User: The target is a HigA-family addiction module antidote protein. What is its binding site like?

Target sequence: MLPKFRIATHPGAILQAEFLKPMGITQAKLARSLQISLNRVNEMIRGKRGITPESALLLAAYFGNSPEFWMNLQAAHDLSQAREGMRKRPGGAVVRMKGRAGRAHGAD

Starting minibinder: MLLIREVAEELKKEAPEEDFDFIEKLAKKMEKIMKELIKMVMKGIKDKKKPRKEFRKPKKKLIKRFPDFDLDNLFAEADMFVNMI

Backbone model:
């Protein structure tokens, strides 16, 4: 049975559903606290704008978690989109570079 | 919790209906742990090893019950949330 391709949840949806809503923080309050436009916050939450390193630093400072938390969520989303797009790529798979003997993927 | 809700609903699309209560029980446990982690961040508590360990228990039970599903892929964002928050 083949693995199912899926699009990873956009980090803006996580920001809204897991942080803002449970904490009672409005998008307007977040925008004021981060000193960025309300439109920029809205676009992140609607998935129209990715979380940049600057935004990750602002969010981490505000919530007290790490900027890497936000950046890793963004990377997972971006990779999932790219993987979906690669299914349509003409020309087939990229040929793997000849590797060193005995160096396969390690245990995860 | 959005991340766990997505996993539970996706798993139910393929799991037998008799397993839905099992899935929901474990999903609700995982959601509660993720809410606890958010509360710890709000309180400035940095040591999150215990809730992270407790999150893995229900996840393992789901993997054991549904070994043919790629649950590691379905849990990827939830795992990142738990381990990185």
């Amino acid at each position: 049975m083949l693995p199912k391709f899926r699009i990873a949840t956009h980090p803006g949806a996580i920001l809204q559903a897991e942080f803002l809503k449970p904490m009672g923080i409005t998008q307007a309050k977040l925008a004021r606290s981060l000193q960025i436009s309300l439109n920029r916050v809205n676009e992140m939450i609607r998935g129209k704008r990715g979380i940049t390193p600057e935004s990750a630093l602002l969010l981490a400072a505000y919530f007290g978690n790490s900027p890497e938390f936000w950046m890793n969520l963004q990377a997972a989303h971006d990779l999932s989109q790219a993987r979906e797009g690669m299914r349509k790529r003409p020309g087939g798979a990229v040929v793997r570079m000849k590797g060193r003997a005995g160096r396969a993927h390690g245990a995860d | 919790m959005l991340l766990i809700r997505e996993v539970a609903e996706e798993l139910k699309k393929e799991a037998p209906e008799e397993d839905f209560d099992f899935i929901e029980k474990l999903a609700k446990k995982m959601e509660k742990i993720m809410k606890e982690l958010i509360k710890m961040v709000m309180k400035g508590i940095k040591d999150k090893k215990k809730p992270r360990k407790e999150f893995r228990k229900p996840k393992k039970k789901l993997i054991k019950r549904f070994p043919d599903f790629d649950l590691d892929n379905l849990f990827a964002e939830a795992d990142m949330f738990v381990n990185m928050i």

Reply: The site combines hydrophobic and charged side chains on helices with loops offering backbone hydrogen bonds. All structures and binding effects here come from computational prediction, not measurement.

User: What does E6R/V41S do to the binder?

Reply: Glu6 in helix 1 hydrogen-bonds to target Thr9, while Val41 in helix 2 grazes target Phe63, Gly64 and Asn65. The pair is expected to help and is kept. Binder Arg6 retains the bond despite lying near target Arg6, and Ser41 bonds to the Gly64 and Asn65 backbone. A small hydroxyl may suit that loop, though neither substitution is tested alone.

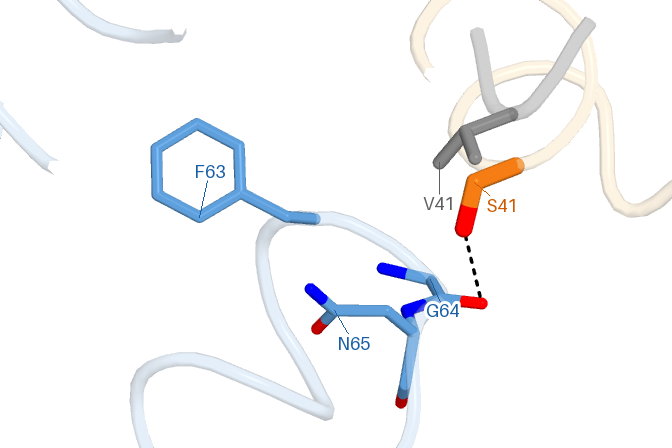
V41S beside target Phe63, Gly64 and Asn65, with the old side chain gray, the new orange and target residues blue. Throughout, dashed lines are the polar contacts of just the one model drawn; some don't hold up in repeat predictions, and the text doesn't count them.

User: And F81Y/I85Y?

Reply: Phe81 in helix 4 touches target Ile14, Glu18, Phe19 and Phe69; terminal Ile85 touches Phe19, Asn65 and Phe69. Predicted binding is weaker. Tyr81 keeps only the phenylalanines and Tyr85 only Asn65, suggesting that bulky, hydroxyl-bearing rings fit this largely hydrophobic patch poorly.

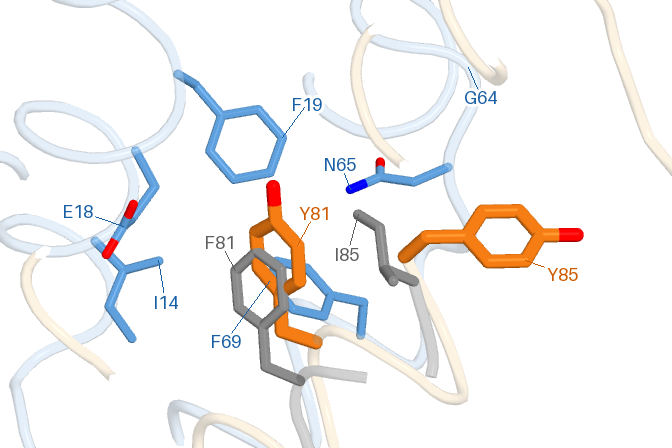
F81Y/I85Y near target Ile14, Phe19, Asn65 and Phe69.

User: What about M42W?

Reply: Met42 in helix 2 rests against target Met23 and Phe63. This design scores above the best design so far and replaces it. Trp42 adds target Tyr62 and a backbone-to-backbone hydrogen bond with Phe63. Its broad ring probably covers the nonpolar surface more fully.

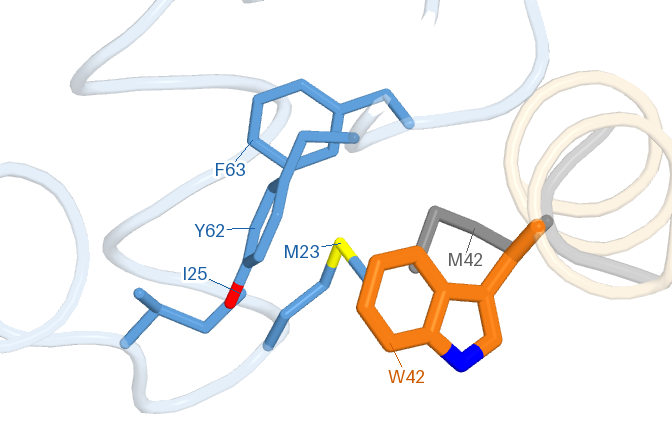
M42W with target Met23, Ile25, Tyr62 and Phe63.

User: How does L2D/L3E fare?

Reply: In helix 1, Leu2 touches target Ala17 and bonds through its backbone to Glu18, while Leu3 meets target Ile14. The pair is predicted to be strongly deleterious. No reliable bound arrangement emerges, plausibly because two acids replace hydrophobic contacts beside negatively charged Glu18.

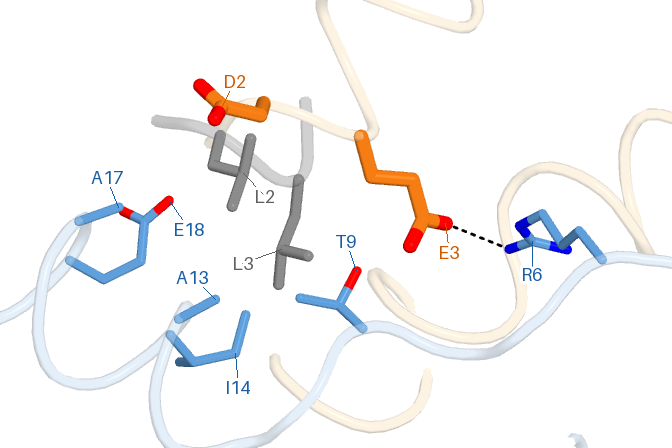
L2D/L3E near target Ile14, Ala17 and Glu18.

User: What happens with E77T?

Reply: Glu77 in helix 4 forms a salt bridge with target Arg6, touches Ala8 and hydrogen-bonds to Thr9's side chain and backbone. Predicted binding is much weaker, and the binder cannot be placed confidently. Short, uncharged threonine presumably cannot sustain that network.

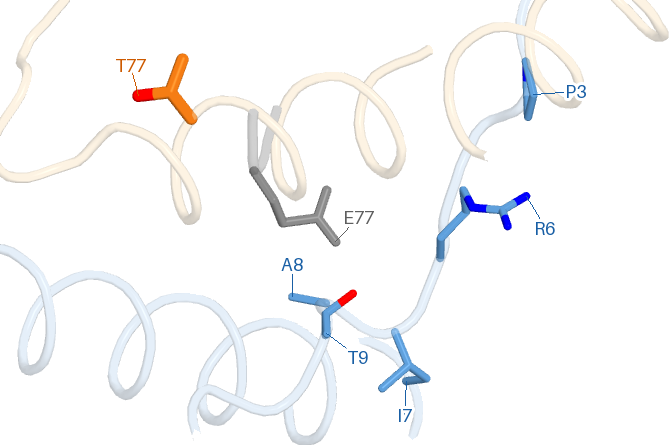
E77T beside target Arg6, Ala8 and Thr9.

User: And S41Y/M84L?

Reply: Ser41 now lies against target Asn65, and Met84 in helix 4 against target Glu68 and Phe69. The design scores far below the best design so far. Tyr41 spreads over target Met23 and Phe63 through Asn65, and Leu84 trades Glu68 for Asn72. Binder Ile38 and Trp42 lose contacts, so the larger ring may displace helix 2, although Leu84 could contribute.

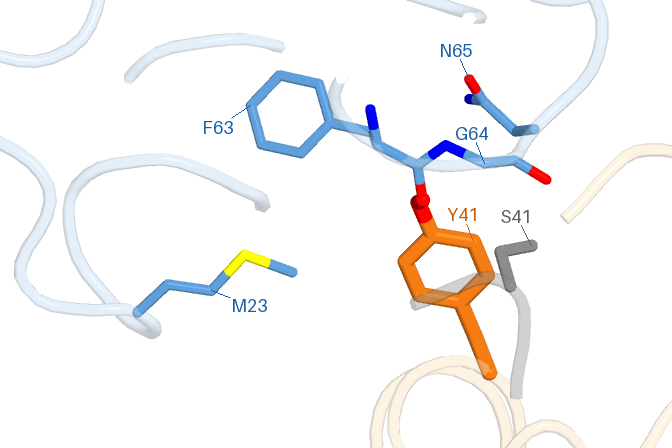
S41Y with target Met23, Phe63, Gly64 and Asn65.

User: What does E77I do?

Reply: It replaces the glutamate linking the binder to target Arg6, Ala8 and Thr9. This is expected to hurt greatly, and the binder's placement is uncertain. Like threonine, isoleucine is uncharged and branched near the backbone, so the missing carboxylate and a less favorable helix are both possible causes.

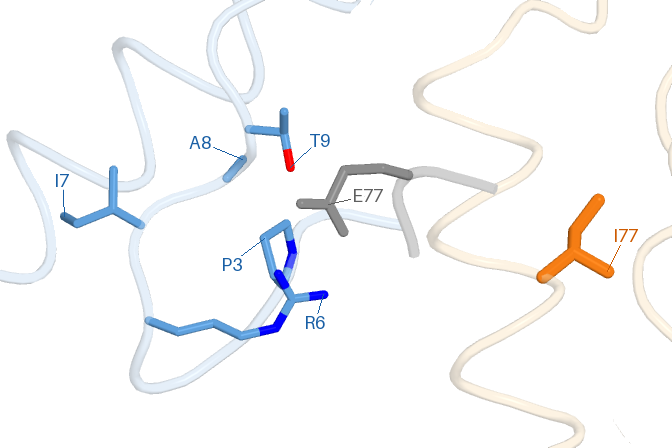
E77I overlaid on the earlier design's pose, near target Arg6, Ala8 and Thr9.

User: How about L2W/I38M?

Reply: Leu2 contacts target Ala17 and Glu18; Ile38 in helix 2 leans on target Glu18 and Phe19. The result is inferior by the score. Trp2 adds target Thr9 and Ala13, and Met38 keeps the same partners, but binder Trp42 loses target Tyr62 and its backbone bond to Phe63. Extra contact at one end may disturb the other.

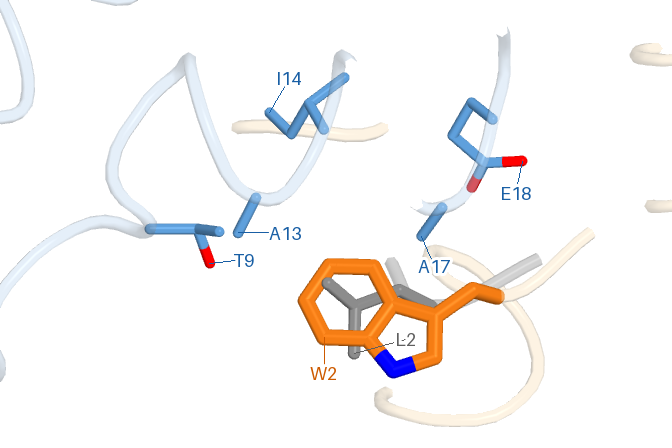
L2W near target Thr9, Ala13, Ala17 and Glu18.

User: And M1N/A76M?

Reply: The binder's terminal Met1 touches target Glu18, while Ala76 in helix 4 has no consistent partner. Predicted binding is weaker. Asn1 adds a hydrogen bond to Glu18 and Met76 gains no lasting contact, which leaves the decline unexplained.

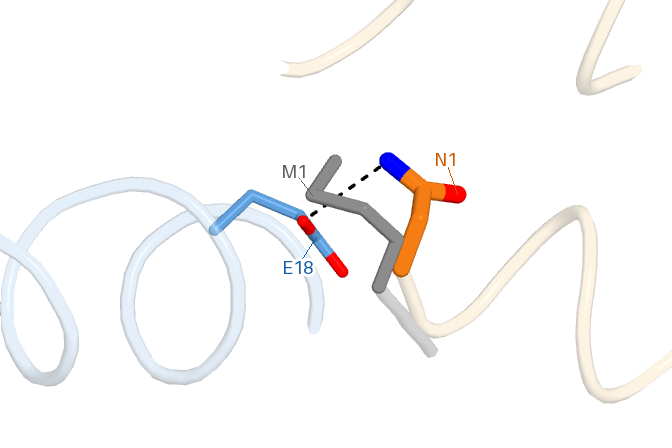
M1N beside target Glu18.

User: What comes of D72G?

Reply: Asp72 in helix 4 makes no persistent contact with the target. The substitution is expected to hurt. Gly72 makes none either, so contacts offer no explanation, though glycine's flexibility could destabilize the helix.

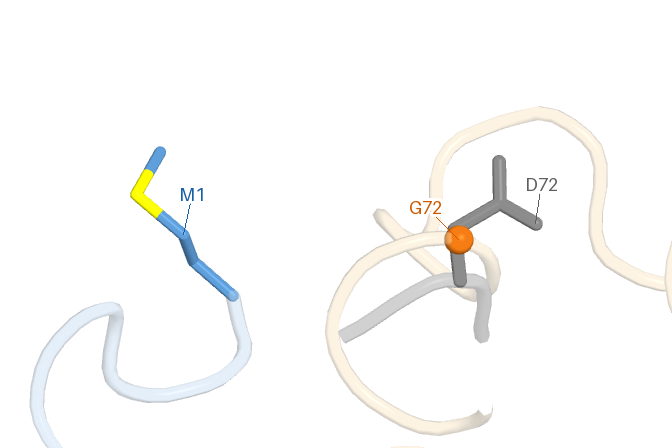
D72G with target Met1.

User: What about M34Q/F81I?

Reply: Met34 in helix 2 lacks a regular partner, and Phe81 sits against target Ile14, Phe19 and Phe69. This design is far superior by the score and becomes the best design so far. Gln34 hydrogen-bonds to target Glu18, Ile81 touches Glu18 and Phe69, and binder Ser41 bonds to the target backbone at Phe63 and Gly64. A new polar partner and a smaller hydrophobe may seat the binder better, but their contributions cannot be separated.

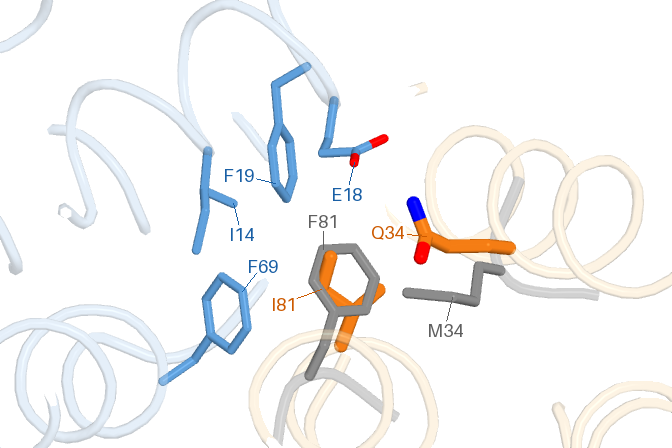
M34Q/F81I with target Ile14, Glu18, Phe19 and Phe69.

User: And Q34K?

Reply: Gln34 donates a hydrogen bond to target Glu18. The substitution is predicted to be roughly neutral, so glutamine stays. Lys34 forms a salt bridge with Glu18, perhaps offset as binder Glu31 nears that same acid and Leu2 loses its backbone bond and its hold on target Ala13 and Ala17.

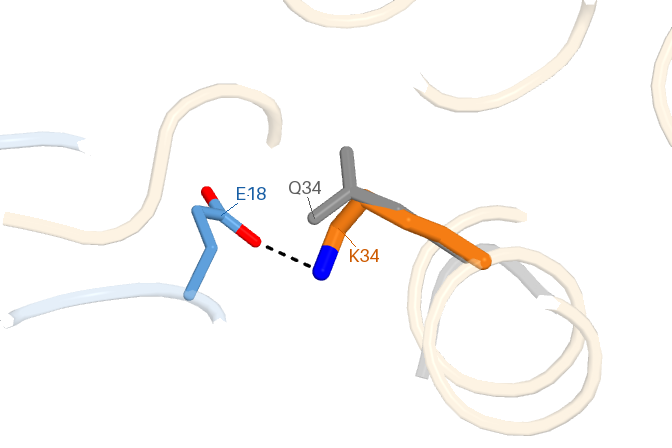
Q34K beside target Glu18.

User: How does L2Q/Q34Y compare?

Reply: Leu2 covers target Ala13 and Ala17, and both its backbone and Gln34 bond to target Glu18. Predicted binding is far weaker. Tyr34 still bonds to Glu18, but Gln2 only brushes it, and binder Ser41 loses its bonds to the target backbone. Lost hydrophobic packing at position 2 is a plausible cause, as is tyrosine's bulk.

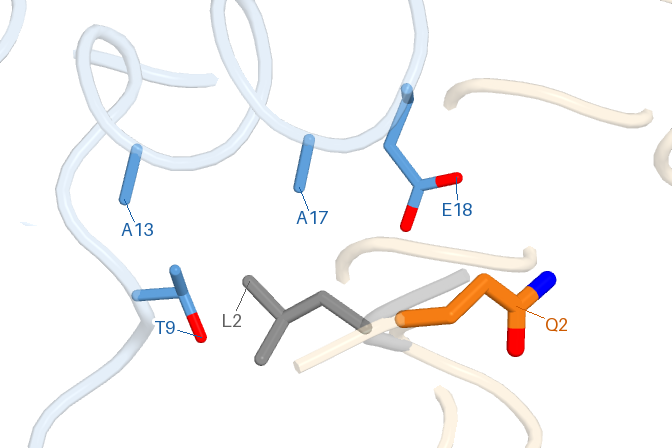
L2Q near target Ala13, Ala17 and Glu18.

User: What does N73Q/M80L do?

Reply: In helix 4, Asn73 bonds to target Arg6 through both backbone and side chain, and Met80 touches target Asn72 and Leu73. The design scores far below the best design so far. Gln73 keeps only the backbone bond, while Leu80 gains target Phe69 and binder Ile85 loses it. The longer amide may be misaligned, or the leucine may upset nearby packing.

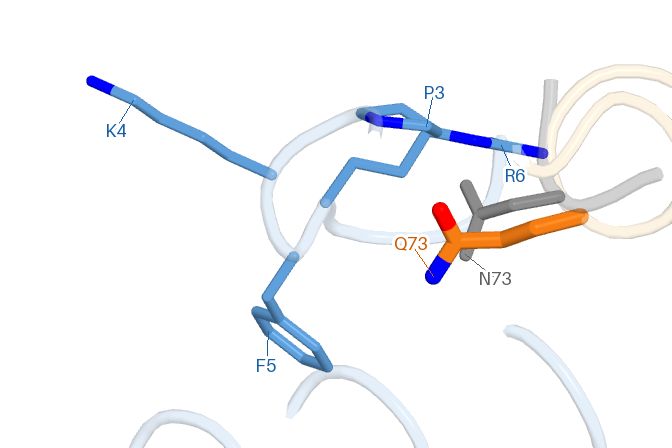
N73Q beside target Lys4 and Arg6.

User: And R6E/I85T?

Reply: Binder Arg6 bonds to target Thr9, and Ile85 touches target Asn65 and Phe69. The pair is expected to hurt substantially. Glu6 finds no stable partner, and Thr85 retains only Asn65. Losing the bond and the aromatic contact apparently outweighs any relief of repulsion from target Arg6.

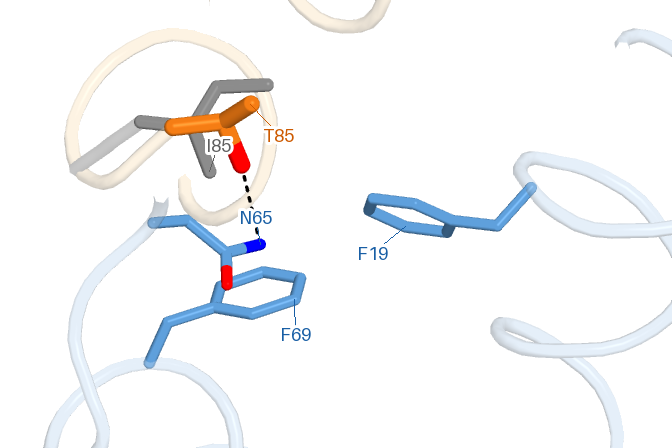
I85T with target Phe19, Asn65 and Phe69.

User: How about M1I/N73Q?

Reply: Binder Met1 skims target Ala17 and Glu18, while Asn73 bonds to target Arg6. This design is inferior by the score. Ile1 remains peripheral; Gln73 bonds to target Lys4's backbone but again loses the side-chain bond to Arg6. That recurring loss may matter, though binder Leu2 and Ile85 also shed contacts.

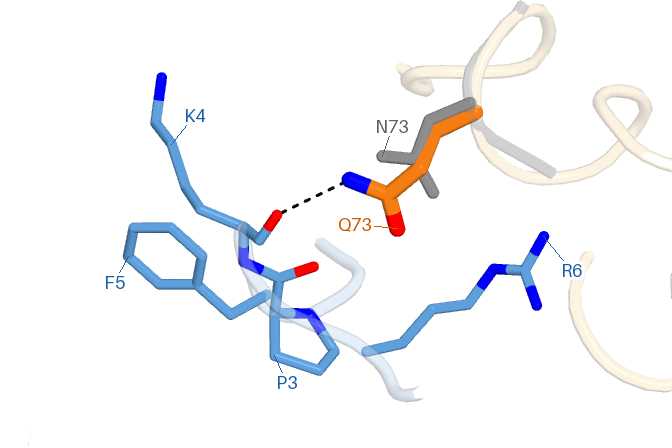
N73Q with target Pro3, Lys4, Phe5 and Arg6.

User: Which design is best overall?

Reply: The one carrying E6R/M34Q/V41S/M42W/F81I, with a confidently modelled interface and far stronger predicted binding than the start.

Its sequence: MLLIRRVAEELKKEAPEEDFDFIEKLAKKMEKIQKELIKMSWKGIKDKKKPRKEFRKPKKKLIKRFPDFDLDNLFAEADMIVNMI

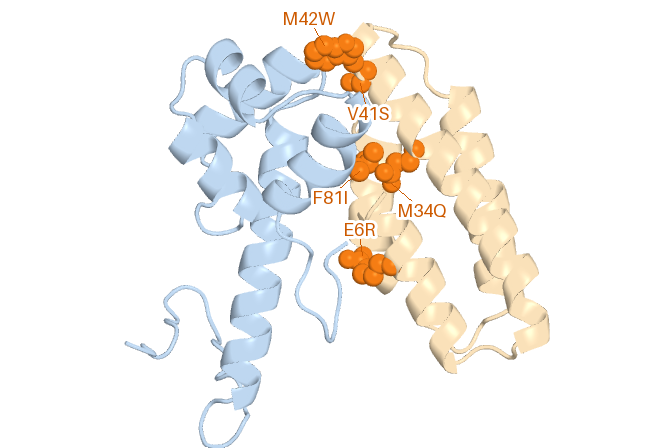
The whole final complex, with the target pale blue, the binder pale orange and side chains differing from the start as orange spheres.

User: What does this target want from a binder?

Reply: The clearest preferences in the predictions, from single substitutions, are glutamate at 77 facing target Arg6 and Thr9, and tryptophan at 42 against target Met23, Tyr62 and Phe63.

Less certainly, they favor leucines at 2 and 3 along target Ala13, Ile14 and Ala17, isoleucine at 38 by target Phe19, and the binder's Met80, Ile81, Met84 and Ile85 around target Phe69 and Leu73. The favored polar contacts are glutamine or lysine at 34 for target Glu18, a small serine at 41 for the backbone around target Gly64, asparagine at 73 for target Arg6, and arginine at 6 for target Thr9.

The predictions argue against removing the carboxylate at 77, making positions 2 and 3 polar, or placing glycine at 72. Designs with new bulky rings at 2, 41 or 85 also score lower, and added local contact can come with losses elsewhere in the interface.